# Antibody variants against a PqqD family protein

Target, a PqqD family protein from unclassified Rathayibacter: MRADTRRLRWRRHPDTAFVDVRGRILVLPLTPSPMSSPYAMQASVAEAWRVLAADAQDFTDIAERLALLHGVAADTIVDDLERMLTEMEKLMLVESLR

Starting antibody Fv, with each chain numbered sequentially: VH: EVQLVQSGAEVKKPGSSVKVSCKASGGTSNFYVISWVRQAPGQGLEWMGGISILYGTTNYAQKFQGRVTITADESTSTAYMELSSLRSEDTAVYYCARVDVYGSGDDIPSWGQGTLVTVSS VL: NFMLTQPHSVSESPGKTVTISCTRSSGSIGSNYLYWYQQRPGSAPTTVIYRGNKRPSGVPDRFSGSIDSSSNSASLTISGLKTEDEADYYCQSRDSSLRTWVFGGGTKLTVL

Every structure and binding outcome here comes from prediction, not measurement.

## 1. How does VH V33I/S52T compare with the starting design?

Predicted affinity is far lower, so the starting design stays as the reference. There, VH V33 rests against target L68, and VH S52 hydrogen-bonds to the backbone of target L69. Each swap adds only a methyl group, which suggests little spare room at one or both sites. The variant cannot be placed reliably on the target, however, so crowding is only an inference.

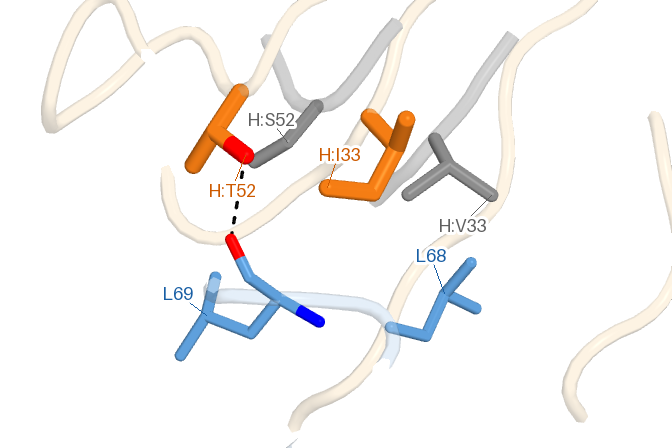
VH S52T and V33I, with old side chains in gray, new ones in orange, and target L68 and L69 in blue. In every panel, a dashed line is a polar contact in that particular model; the discussion ignores those that don't recur across predictions.

## 2. What does VH V101Q/G103A do?

It is predicted to impair binding. In the reference, VH V101 lies against target R65 and L69, while VH G103 hydrogen-bonds to target R50, backbone to backbone. The new contacts are uncertain. Glutamine may be too polar beside the leucine, or alanine may hinder the close approach that glycine allows.

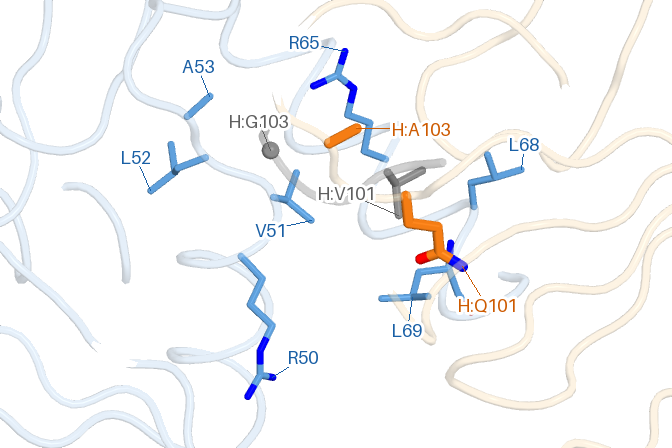
VH V101Q/G103A laid onto the reference pose, near target R50, R65 and L69.

## 3. How does VH Y102S/D107Q fare?

Predicted affinity is about the same, and the reference stands. VH Y102S gives up a hydrogen bond to target D20 and contact with target R50, and forms a backbone hydrogen bond to target R65. VH D107Q keeps touching that arginine but loses the salt bridge. Elsewhere, a hydrogen bond to target D61 disappears while nonpolar contacts with target V51 and L68 appear, perhaps offsetting the losses.

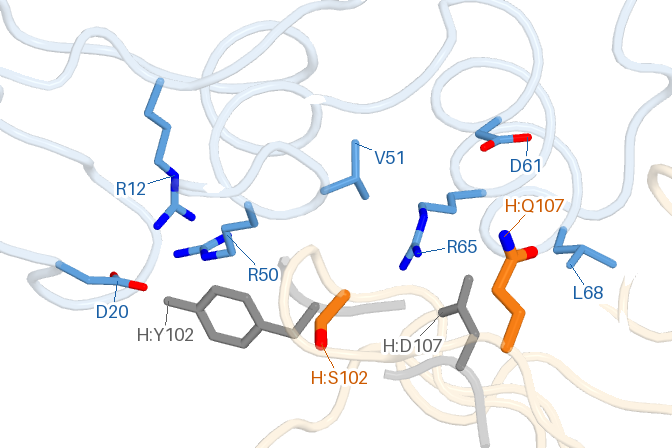
VH Y102S/D107Q with target D20, R50 and R65.

## 4. What follows from VH L54G/Y55N/D107Q?

The modelled interaction gets weaker. In the reference, VH L54 and Y55 cover target L69, and the tyrosine also touches target H70 and hydrogen-bonds to target E47. Since VH D107Q is tolerated in variant 3, trimming these neighbouring side chains together is the likelier cause, though no dependable structure confirms it.

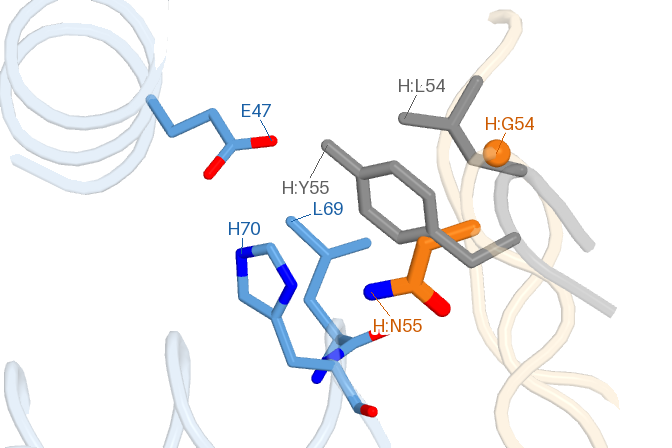
VH L54G/Y55N overlaid on the reference pose, beside target E47, L69 and H70.

## 5. What is the effect of VL Y33K/R51L/R94W?

The result is a large predicted loss, with no clear binding position. VL Y33 originally lies against target D61 and E64 and hydrogen-bonds to the aspartate's backbone. VL R51 sits near the like-charged target R65, and VL R94 grazes target L68. Adding lysine near acids and removing a repulsion both look sensible, so charge alone does not explain the result, and no single swap can be blamed.

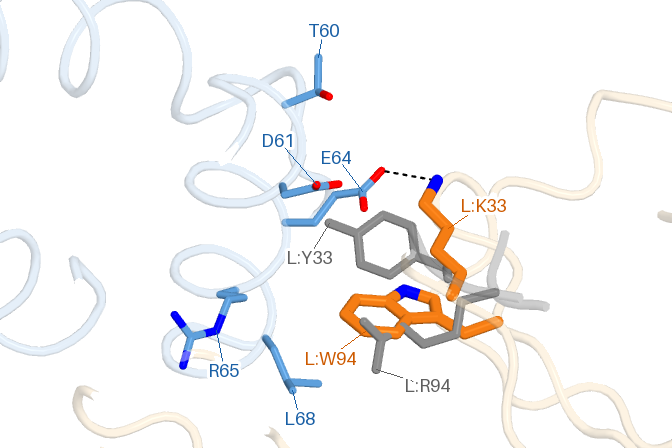
VL Y33K and R94W with target D61, E64 and L68.

## 6. Where does VH F31R/V101L/D107Y rank?

Its predicted affinity falls far below that of the reference. VH F31 normally nestles among target E47, R50 and L69, VH V101 meets target R65 and L69, and VH D107 pairs with target R65. The variant's geometry is unresolved. The new arginine could be repelled by target R50, and the larger leucine and tyrosine could crowd the helix carrying target R65.

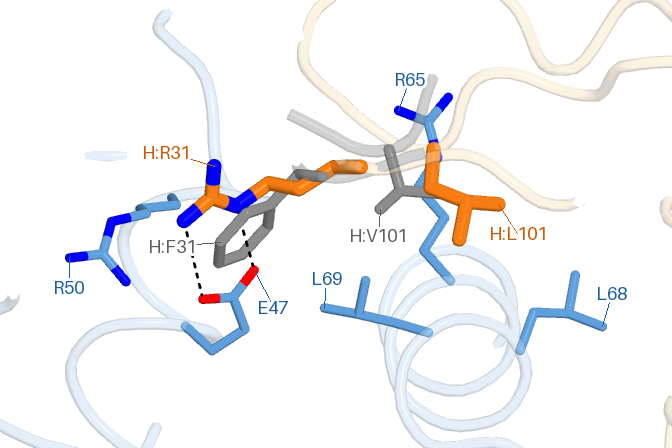
VH F31R and V101L among target E47, R50, R65 and L69.

## 7. What happens with VL R99E alone?

This swap is predicted to impair binding. VL R99 stretches along the target's G71, V72 and A73 loop and hydrogen-bonds to the glycine's backbone. Glutamate's placement is uncertain, but it cannot donate a side-chain hydrogen bond, and its negative charge may sit poorly beside backbone carbonyl oxygens.

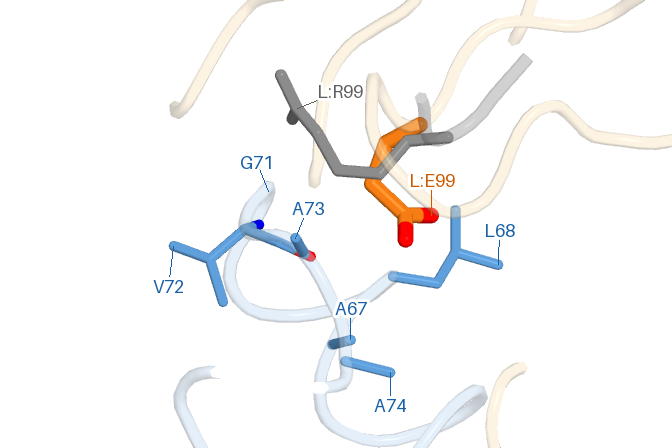
VL R99E beside target G71, V72 and A73.

## 8. How does VH F31L/G103S compare?

The modelled interaction gets much weaker, and the complex cannot be modelled with confidence. Leucine removes the flat ring that VH F31 presents to target E47, R50 and L69. Serine adds a side chain where VH G103 meets the backbone of target R50. Together with variant 2, this hints that the glycine matters, although neither variant isolates it.

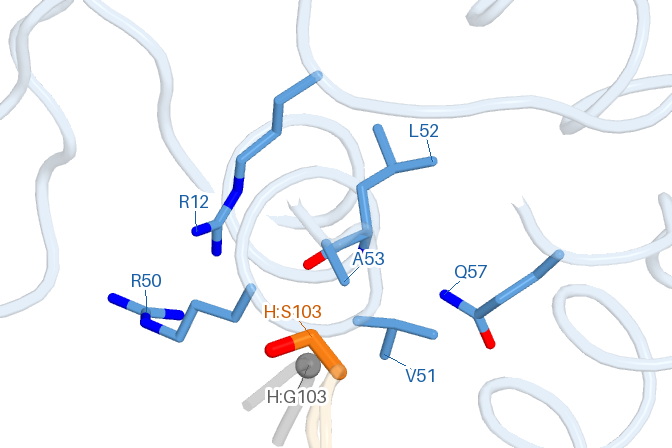
VH G103S near target R50, V51, L52 and A53.

## 9. What does VL Y33L/R99K do?

It is predicted to improve binding and becomes the reference. VL L33 keeps contact with target E64 but lets go of target D61, and VL K99 only brushes target G71. Both positions lose hydrogen bonds, so local contacts do not explain the gain. Elsewhere, VH F31, T57 and V99 gain contact with target V51, G71 and L68, respectively, suggesting that the smaller VL side chains let VH settle closer.

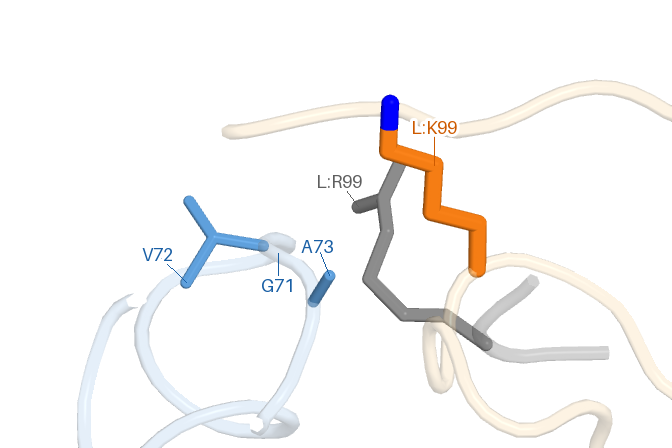
VL R99K with target G71, V72 and A73.

## 10. How does VH Y55N/S104E with VL L33K fare?

Predicted affinity drops sharply, and the new contacts are unknown. In the reference, VH Y55 engages target E47, L69 and H70, VH S104 skims target A53 and R65, and VL L33 leans on target E64. VH Y55N and lysine at VL 33 each appear in an earlier predicted loss, so both are suspects, but VH S104E cannot be cleared.

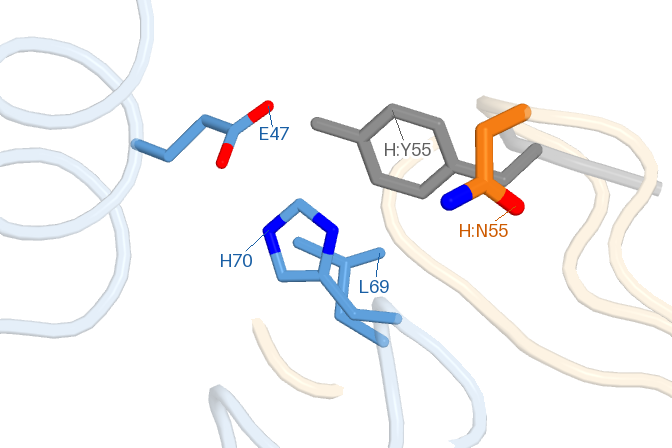
VH Y55N with target E47, L69 and H70.

## 11. What comes of VH Y32V/Y55F?

The pair gives a large predicted loss, without a trustworthy structure. Phenylalanine lacks the hydroxyl through which VH Y55 hydrogen-bonds to target E47. VH Y32 hardly reaches target L69, but its ring may support the loop carrying VH F31. Either swap, or their combination, could be responsible.

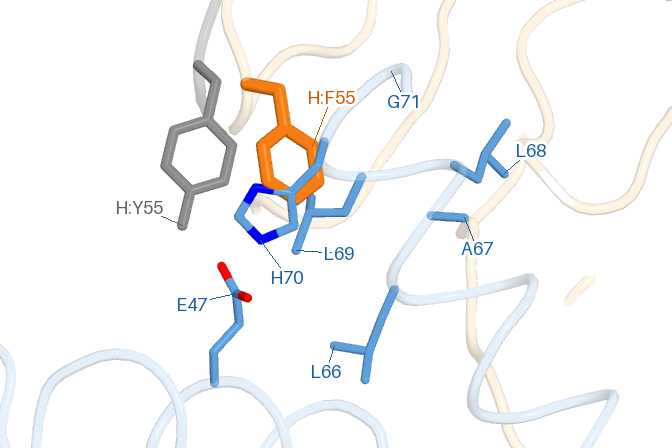
VH Y55F laid onto the reference pose, near target E47, L69 and H70.

## 12. What is the effect of VH V99I/S104D with VL K99S?

Predicted affinity is higher, and all three swaps enter the reference. Where serine made only glancing contact, VH D104 forms a salt bridge with target R12, rests on target A53 and hydrogen-bonds to the backbone of target A54. VL S99 hydrogen-bonds to the backbone of target V72 and A73, which lysine did not, and VL S96 gains a backbone bond with target A74.

VH I99 touches target L68 less than valine did. The two short polar side chains are therefore the likelier contributors, though their effects cannot be separated.

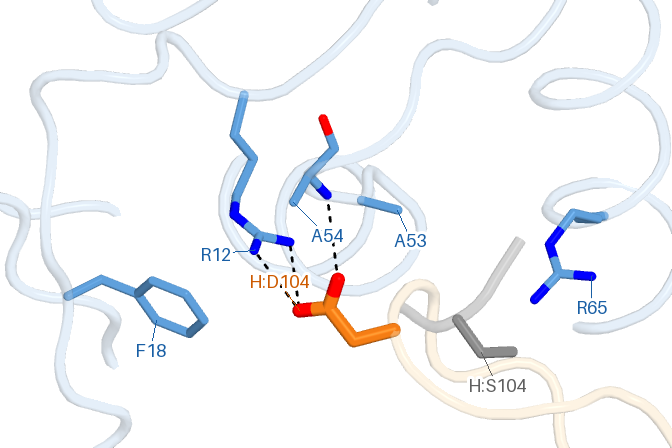
VH S104D with target R12, A53 and A54.

## 13. Where does VH V101Q/D104V with VL R51S rank?

It is predicted to impair binding severely, and its placement is unreliable. Valine cannot keep the salt bridge from VH D104 to target R12. Glutamine, as in variant 2, puts a polar group where VH V101 meets target R65 and L69. Replacing VL R51 may ease repulsion from target R65, but removes the side chain that hydrogen-bonds to target Q57.

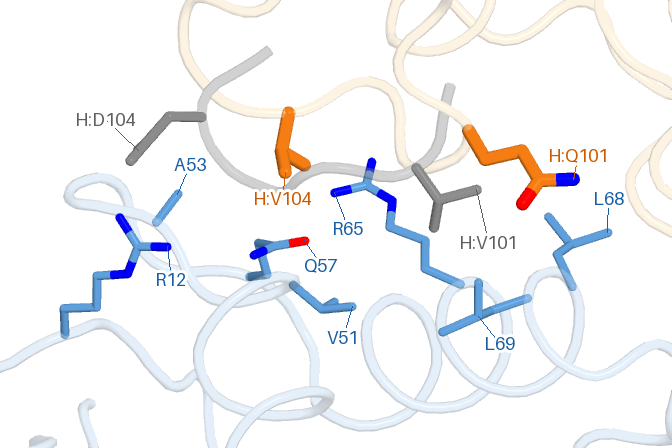
VH V101Q and D104V with target R12, A53, R65 and L69.

## 14. What happens with VL R94Y alone?

The modelled interaction gets stronger, making this variant the reference. VL R94 touches target L68 and hydrogen-bonds to the backbone of target V72. Tyrosine gives up that bond but lies against both target E64 and L68, a helical turn apart, and VL N32 gains packing and hydrogen bonds with target R65. The ring probably fits this helix face better than a flexible, charged chain. Tryptophan's failure in variant 5 could reflect its bulk or the accompanying swaps.

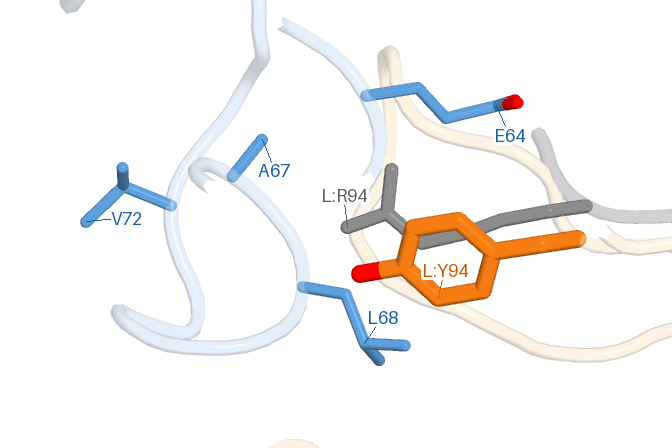
VL R94Y with target E64, A67, L68 and V72.

## 15. How does VL Y94V compare?

Predicted affinity is lower, so tyrosine stays. Valine loses target E64 and scarcely reaches target L68. VH L54 also parts from target L69 and VH T57 from target H70, and new contacts from VH S52 and VL S99 apparently do not compensate. VL 94 seems to need reach and surface area, beyond simply being nonpolar.

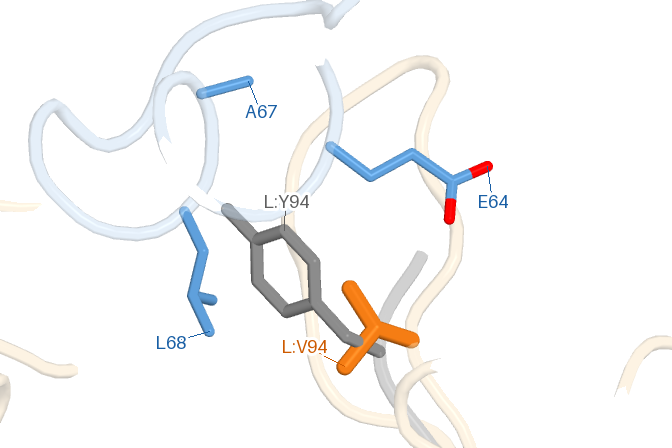
VL Y94V beside target E64, A67 and L68.

## 16. What does VH Y55D do?

Predicted binding is essentially unchanged, and the reference keeps tyrosine. Aspartate trades the hydrogen bond to target E47 and the ring's packing against target E47, L69 and H70 for a hydrogen bond to that histidine. VL N32 also loses packing with target R65. Neither the ring nor its hydroxyl is indispensable here, which cautions against blaming VH 55 alone for variants 4, 10 and 11.

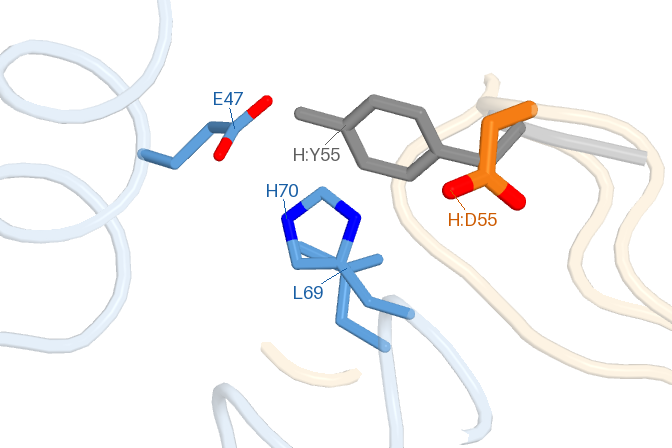
VH Y55D with target E47, L69 and H70.

## 17. How does VL N32S fare?

The modelled interaction holds about level, and the reference is retained. Serine loses asparagine's hydrogen bonds to target E64 and the backbone of target D61, but still touches that aspartate and hydrogen-bonds to target R65. VH Y102 gains a backbone bond to the same arginine. Either small polar residue appears adequate.

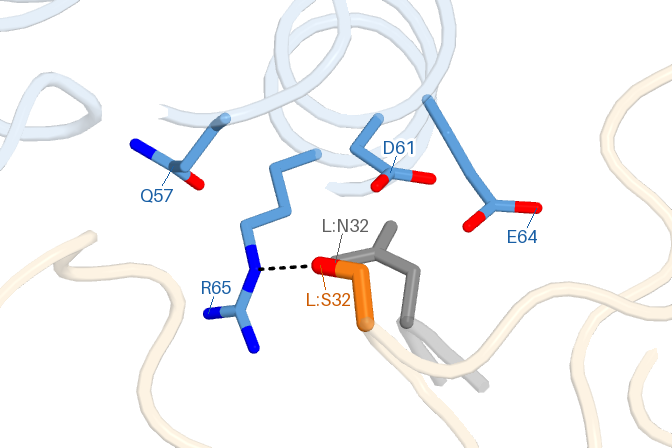
VL N32S with target D61, E64 and R65.

## What does this target want from a binder?

The best design is variant 14: VH: EVQLVQSGAEVKKPGSSVKVSCKASGGTSNFYVISWVRQAPGQGLEWMGGISILYGTTNYAQKFQGRVTITADESTSTAYMELSSLRSEDTAVYYCARIDVYGDGDDIPSWGQGTLVTVSS VL: NFMLTQPHSVSESPGKTVTISCTRSSGSIGSNLLYWYQQRPGSAPTTVIYRGNKRPSGVPDRFSGSIDSSSNSASLTISGLKTEDEADYYCQSYDSSLSTWVFGGGTKLTVL

It carries VH V99I/S104D and VL Y33L/R94Y/R99S. Its interface is modelled with confidence, and its predicted affinity is far higher than that of the start.

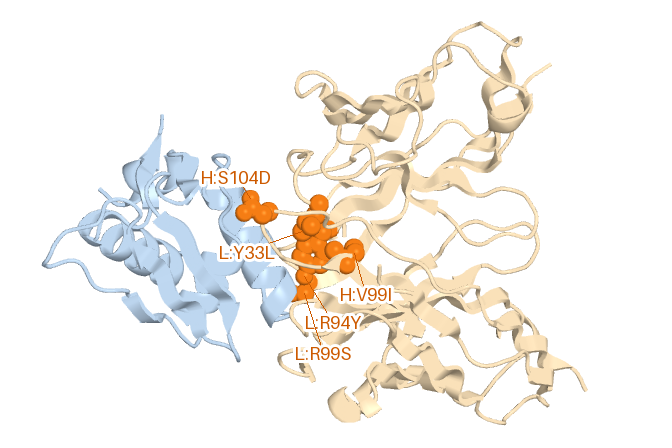
The final complex, with the target in pale blue, the binder in pale orange, and side chains that differ from the start as orange spheres.

The predictions favor close-fitting nonpolar cover for target L68 and L69. VH F31, V33, L54 and V101 supply it along with VL L33, Y94 and W101. The cleanest evidence is at VL 94, where tyrosine outperforms both arginine and valine in single swaps.

Around that core, they favor short side chains: aspartate at VH 104 facing target R12, serine at VL 99 against the backbone of target V72, and asparagine or serine at VL 32 beside target R65. Glycine at VH 103 appears suited to meeting the backbone of target R50 and V51. VH Y55D and the pair VH Y102S/D107Q are tolerated, so a visible hydrogen bond or salt bridge is not always a necessary one.

The predictions argue against glutamate at VL 99 and valine at VL 94. Less certainly, because these swaps come only in combinations, they also disfavor extra bulk at VH 33 and 52, replacing VH F31, V101 or G103, asparagine at VH 55, the pair VH Y32V/Y55F, and lysine at VL 33.